# Mutating a minibinder against a DUF1572 protein

The starting design is a 94-residue helical minibinder that rests its first and third helices against a DUF1572 domain-containing protein from Nonlabens dokdonensis.

Target sequence: MKSQILAQRYDDVIFNGKHIANTNYHAFLQEIDYETAISRDLHVNSIAQLTRHVHYYINGVAQALQTGHLKIKDAHSFDFEPIQNETEWNYIKKIFFKDASTLSKLIKETPEFKLALPFIDEKYGSLERNINMMVEHCYYHLGQMVLLSKIIN

Starting binder: SFNANFNPKDDGEVRKVADEAAKIFSEAVAKLEKDPSAEEYLKLLKLAQKDFEIIWAKYKKKPSPSLAKQLKILKDAGQKTVDEFEEKKAAANN

This is the structural model for those sequences.
Amino acid sequence: MKSQILAQRYDDVIFNGKHIANTNYHAFLQEIDYETAISRDLHVNSIAQLTRHVHYYINGVAQALQTGHLKIKDAHSFDFEPIQNETEWNYIKKIFFKDASTLSKLIKETPEFKLALPFIDEKYGSLERNINMMVEHCYYHLGQMVLLSKIIN
Amino acid sequence: SFNANFNPKDDGEVRKVADEAAKIFSEAVAKLEKDPSAEEYLKLLKLAQKDFEIIWAKYKKKPSPSLAKQLKILKDAGQKTVDEFEEKKAAANN
């Protein structure tokens, strides 16, 4: 079933794959402590900012699949209060994977007939296209995070 | 008017019912793609399509225009799919 294939591609980037990035969000973020997560150069987002940015889209798509309402606004995709300590960082990682697991289930349960239909509105293209774009977005930012971790050391 | 404000939970329940019908619809499509003359699956397709119509009719005037639009898209695409398999069945039985 195509919905299960899409869910597997998503699960690969988030939970258990290595093929594209030699890692996934779960393996990578487990090794990132608070000090590394908040470290940033003047001109780039931190790993923590990127984690919350990716989570914003994961949660937004999950909410849209559950309710039919897309509340994602790109202008707000970095609107987060700075985190202050390791406990807050660990909480951010916890909610990231909780919401990521929810989205995995929702993609897997998506009826095949709906994949070709518009996601929310015709202007967004098909649901399948939007799931693929979200997986691509996850990979794009994972690549940024991995590079940042190597620069910071 | 007895229209109540929808909240995400109420829209979620409508989506779940619509998705249940869409699952049945999808299963019937898969069977009809293998055997367009399978009348039991054409009947099942039409029953699921009737559910799309009922769900859309109940919610098309609610304060959730995004959900109403999605339900209309589902209903219209479903009817087009029913029409296509009815045409294929008619041609095969000719």

The binder spans two stretches of the target, L65 to H69 and P111 to E122, each a mix of helix and loop. Its helix 1 runs from the target's H69 and Q66 across to P111 and F113, while helix 3 lies along G68, P118, I120 and D121 and also reaches F113.

All structures here, and the effects of all mutations, are computed rather than measured. Each mutant is built on and compared with the template, meaning the best design so far. Mutations are always in the binder.

## A77L

Predicted affinity is much lower. A77, in helix 3, packs against the target's F113, and with leucine there the complex can no longer be modelled with confidence. The likely reason is space: a methyl group fits beside the aromatic ring where a larger side chain may not.

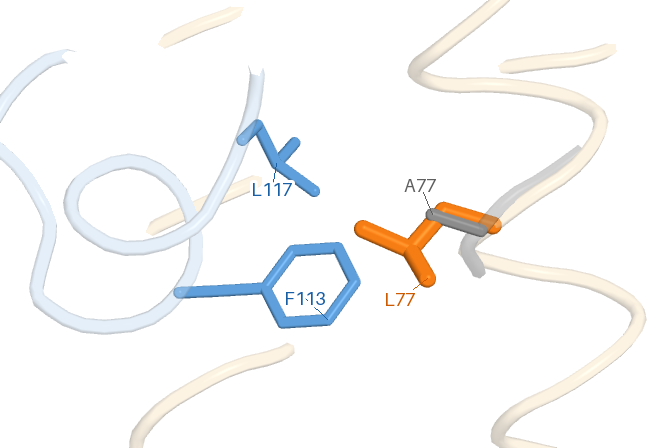
A77L laid onto the template's pose near the target's F113 and L117, with the old side chain gray, the new one orange and target residues blue. These views use one predicted model apiece and draw its polar contacts as dashes; the text counts only contacts that most of the models share.

## A22Y

Predicted binding is sharply reduced. The alanine sits in helix 1 against the target's P111 and K114, whereas the tyrosine mutant finds no reliable placement. A bulky ring at such a close contact would probably prop the helix away from the target.

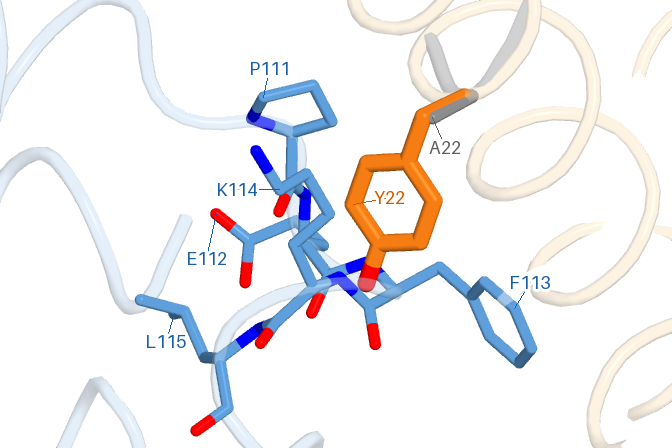
A22Y on the template's pose, with target residues P111 to L115.

## S26Y

This mutant also has far lower predicted affinity. S26 touches the target's E112 and hydrogen bonds to the backbone of F113. Tyrosine keeps a hydroxyl but carries it much farther from the helix, so it probably cannot make the same bond. How the mutant would dock is uncertain.

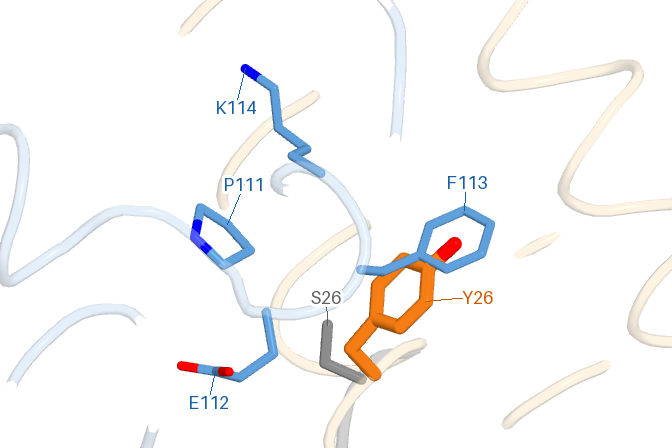
S26Y on the template's pose, beside target residues P111 to K114.

## F25Y

Adding a hydroxyl greatly reduces predicted binding. F25 in helix 1 packs against the target's F113, and the tyrosine version yields no dependable complex. The extra oxygen may lack either room or a hydrogen-bonding partner in this nonpolar spot.

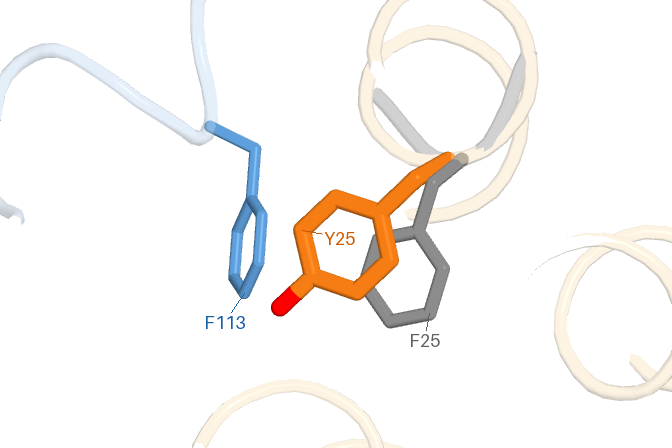
F25Y on the template's pose, next to the target's F113.

## P8Y

Predicted binding is essentially unchanged. Neither proline nor tyrosine keeps steady contact with the target from this loop. Elsewhere, the binder's T81 comes to rest on the target's F113, while hydrogen bonds from D11 and S64 to the target's H69, and from Q70 to its G68 backbone, disappear. These shifts bring no net benefit, and the starting design remains the template.

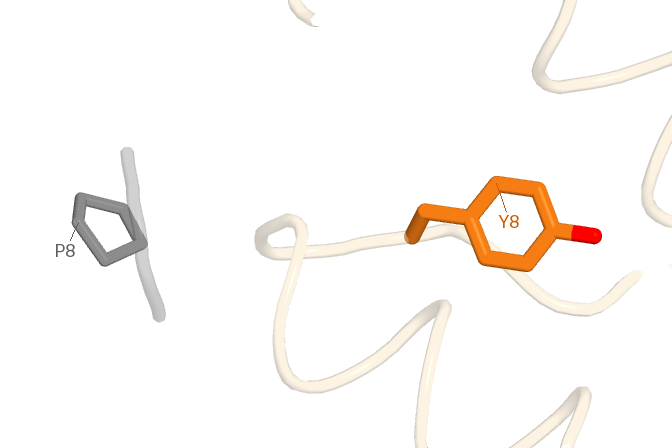
P8Y with the old binder laid onto the new pose, and no target residue near enough to draw.

## Q70N

Predicted affinity falls steeply. From helix 3, Q70 hydrogen bonds to the target's G68 backbone and packs on I120. Asparagine offers the same amide on a chain one carbon shorter, yet gives no convincing bound arrangement. This suggests that reach matters as well as the functional group.

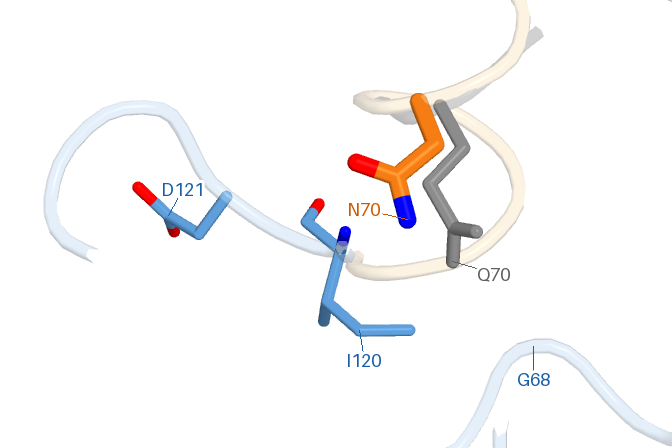
Q70N on the template's pose, with the target's G68, I120 and D121.

## G12V

Predicted binding is improved. G12 in helix 1 only grazes the target's Q66, and valine lightly brushes both Q66 and T67. So small a change in contact hardly explains the gain, though replacing a flexible glycine may also steady the helix. G12V becomes the template.

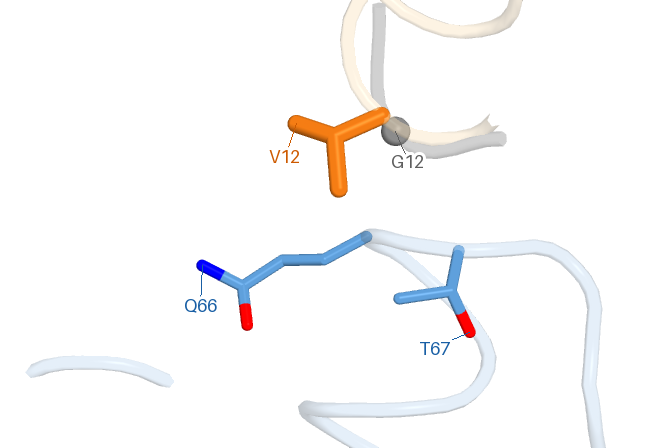
G12V beside the target's Q66 and T67.

## R15V

Predicted affinity is much higher. In the template, R15 in helix 1 hydrogen bonds to the target's L65 backbone and packs on Q66 and T67, but it also holds a positive charge near the target's K114. Valine gives up the hydrogen bond and keeps the packing. Elsewhere, the binder's D11 now packs on the target's H69, and S66 loses its bond to the target's G68 backbone.

A compact nonpolar group plausibly covers this patch without the repulsion from K114 or the cost of immobilizing a long side chain. The template is now G12V/R15V.

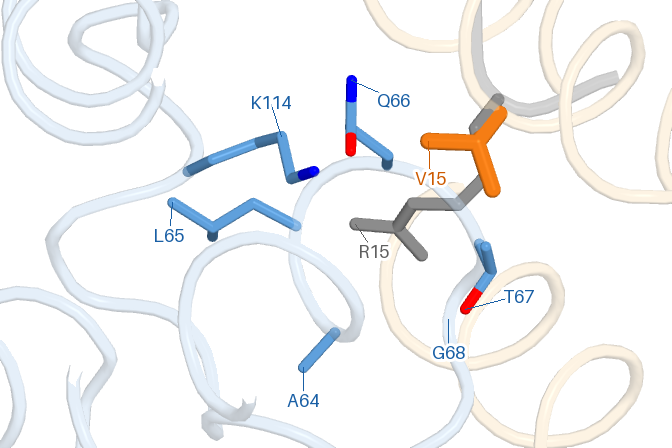
R15V with target residues A64 to G68 and K114.

## F25I

Predicted binding is heavily reduced. Isoleucine replaces the ring that packs on the target's F113, and the modelled complex becomes unreliable. Since tyrosine also fares poorly here, neither aromatic character nor hydrophobicity alone seems sufficient. The site appears to suit phenylalanine's particular shape and unsubstituted ring.

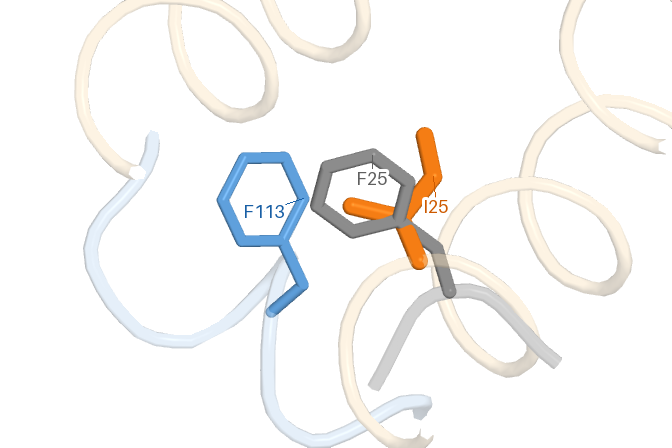
F25I on the template's pose, facing the target's F113.

## I54T

Predicted affinity stays about the same. Position 54 lies in helix 2 and has no lasting target contact with either side chain. The binder's S64 gains a hydrogen bond to the target's H69, and Q70 packs on G68, but neither brings a clear advantage. The template keeps its isoleucine.

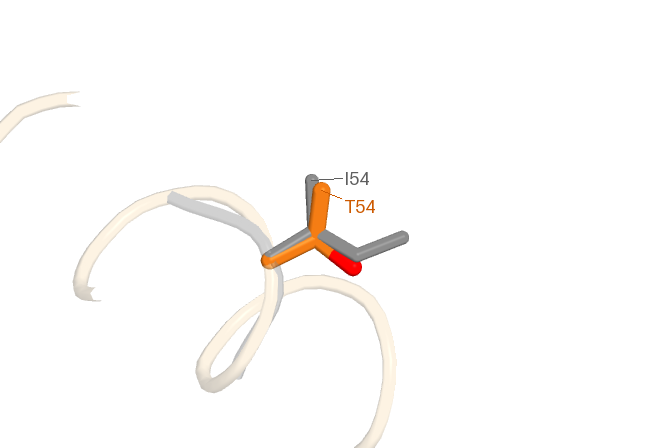
I54T, with no target residue close enough to appear.

## G78E

The mutant's predicted affinity is far lower. G78 in helix 3 lies just at the edge of contact with the target's F113, and glutamate leaves the docking unresolved. There may simply be no space for a side chain here, with charge beside the nonpolar ring a possible further cost.

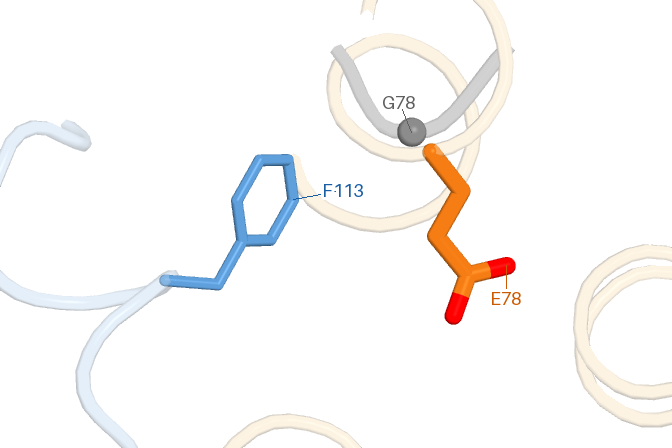
G78E on the template's pose, near the target's F113.

## D51S

Predicted binding is strongly reduced. Neither aspartate nor serine at this helix 2 position touches the target consistently. The mutant even adds contacts, with the binder's F6 packing on the target's T67 and H69, and S64 hydrogen bonding to H69. The contacts do not explain the loss, although D51 might support the binder's own fold.

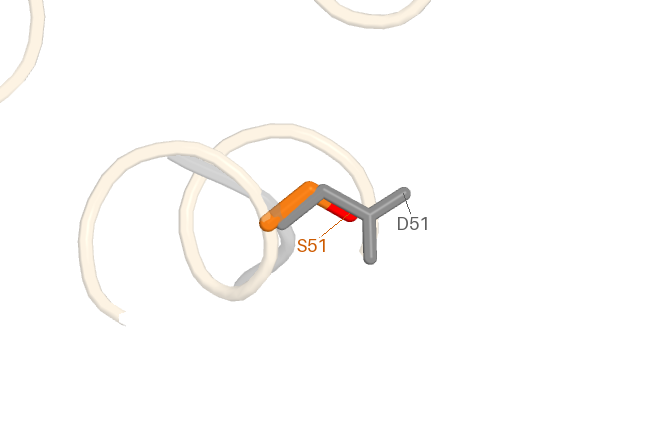
D51S, with no target residue in drawing range.

## V15S

Serine gives much lower predicted affinity. It trades valine's packing on the target's Q66 and T67 for a hydrogen bond to the Q66 backbone. The binder also gains hydrogen bonds from S64 to the target's H69 and from S66 to the G68 backbone, and its L67 packs on G68.

Serine is uncharged, like valine, so removing arginine's charge is probably only part of valine's advantage. Nonpolar packing seems to be worth more here than a hydrogen bond.

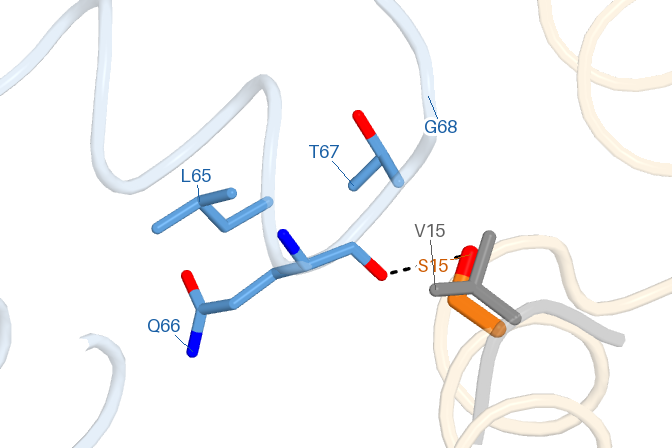
V15S alongside target residues L65 to G68.

## K23G

Predicted binding is reduced. In the template, K23 in helix 1 packs on the target's P111, presumably through the hydrocarbon part of its side chain. Glycine scarcely reaches the proline. The lost packing could account for the decline, perhaps together with glycine's tendency to loosen a helix.

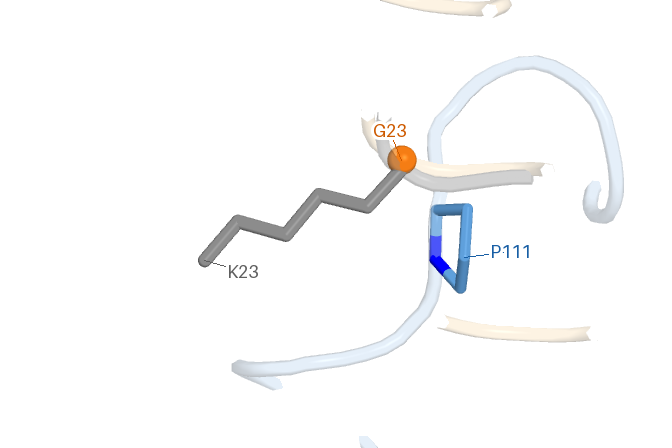
K23G next to the target's P111.

## G78L

Predicted affinity drops a long way. Leucine replaces the glycine that skims the target's F113, and no trustworthy complex emerges. With both a charged and a nonpolar side chain faring badly at this position, crowding is the simplest shared explanation.

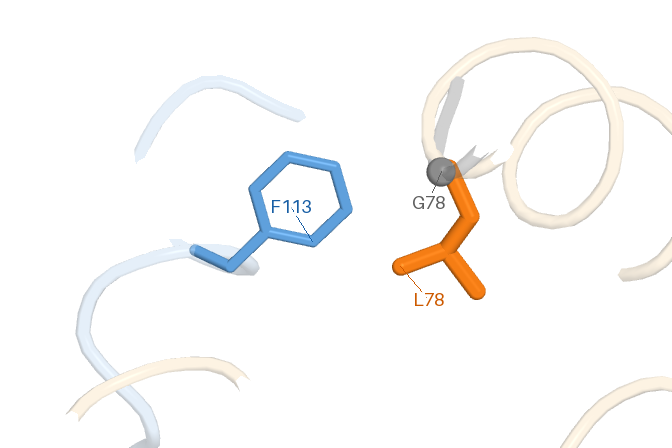
G78L on the template's pose, beside the target's F113.

## S64D

Predicted binding is greatly reduced. S64, in a binder loop, makes only glancing contact with the target's H69 in the template, whereas aspartate both hydrogen bonds to it and packs on it. The binder's S66 regains its bond to the target's G68 backbone, but D11 stops packing on H69. The two aspartates may compete for the histidine, though the contacts alone do not account for so large a loss.

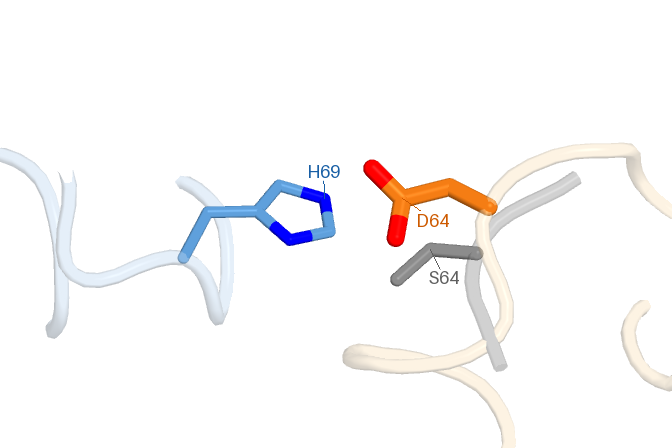
S64D with the target's H69.

## D19S

Predicted affinity is far lower. D19 in helix 1 packs on the target's P111 and forms a salt bridge with K114. Serine is shorter and neutral, so it cannot supply that charge pairing, and the mutant's placement on the target is uncertain.

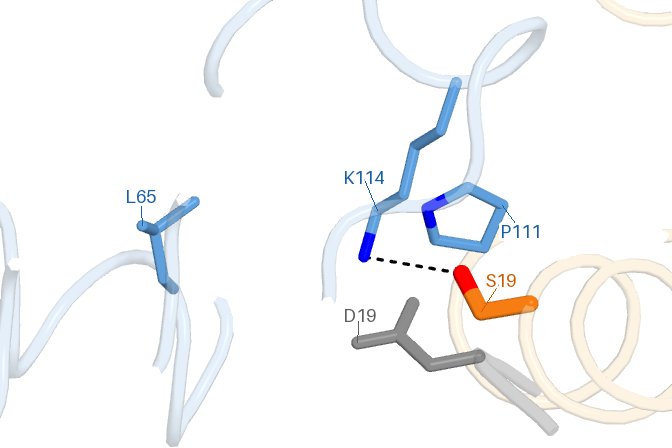
D19S with the target's L65, P111 and K114.

## D19M

Methionine likewise leaves predicted binding much reduced, with no well-defined complex. It could in principle pack on the target's P111 as aspartate does, but it offers K114 no countercharge. Since both a small polar and a longer nonpolar replacement do poorly, the salt bridge is the likely missing ingredient.

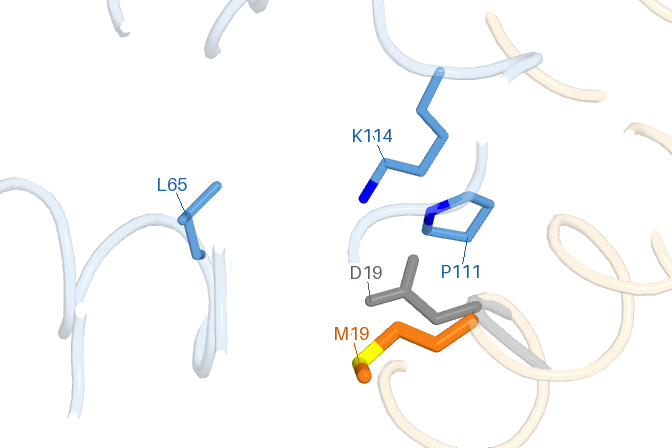
D19M on the template's pose, with the target's L65, P111 and K114.

## The final design

The best design overall is G12V/R15V. Its predicted affinity is much higher than that of the starting design, and its interface is modelled with confidence. Both mutations lie in helix 1, facing the target's Q66 and T67.

Final binder: SFNANFNPKDDVEVVKVADEAAKIFSEAVAKLEKDPSAEEYLKLLKLAQKDFEIIWAKYKKKPSPSLAKQLKILKDAGQKTVDEFEEKKAAANN

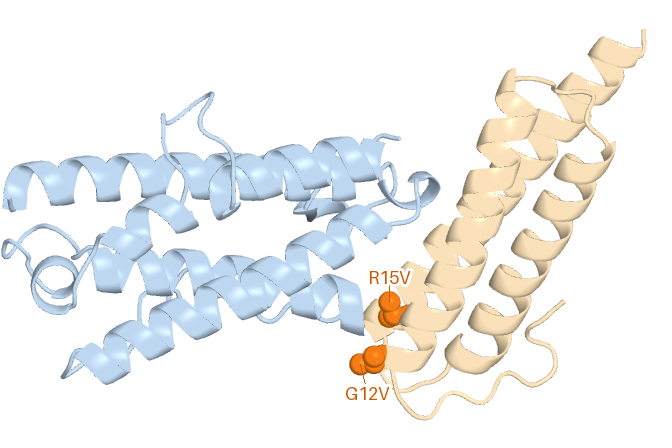
The final complex, with the target pale blue, the binder pale orange and the side chains from G12V and R15V as orange spheres.

## What this target wants from a binder

The predictions favor a snug nonpolar setting for the target's F113. The binder provides it with F25, L74, A77 and T81, and does best with phenylalanine at 25, alanine at 77 and glycine at 78. Larger side chains at 77 and 78 are best avoided.

Along the target's P111 to K114, the predictions favor small residues at binder positions 22 and 26, with S26 bonding to the backbone. They also favor an aspartate at 19 to pair with K114, and a side chain at 23 that reaches P111. Opposite the target's Q66 and T67, valine is preferred at both 12 and 15, and at 15 it beats both positively charged arginine and small, polar serine.

Binder position 70 favors glutamine's reach toward the target's G68 and I120. D11, K69 and I73 complete the modelled interface at the target's H69, D121 and P118 respectively, but their preferences are untested. Finally, the predictions favor keeping D51 despite its lack of target contact, and they argue against a second aspartate near H69, at position 64, even though it adds a hydrogen bond.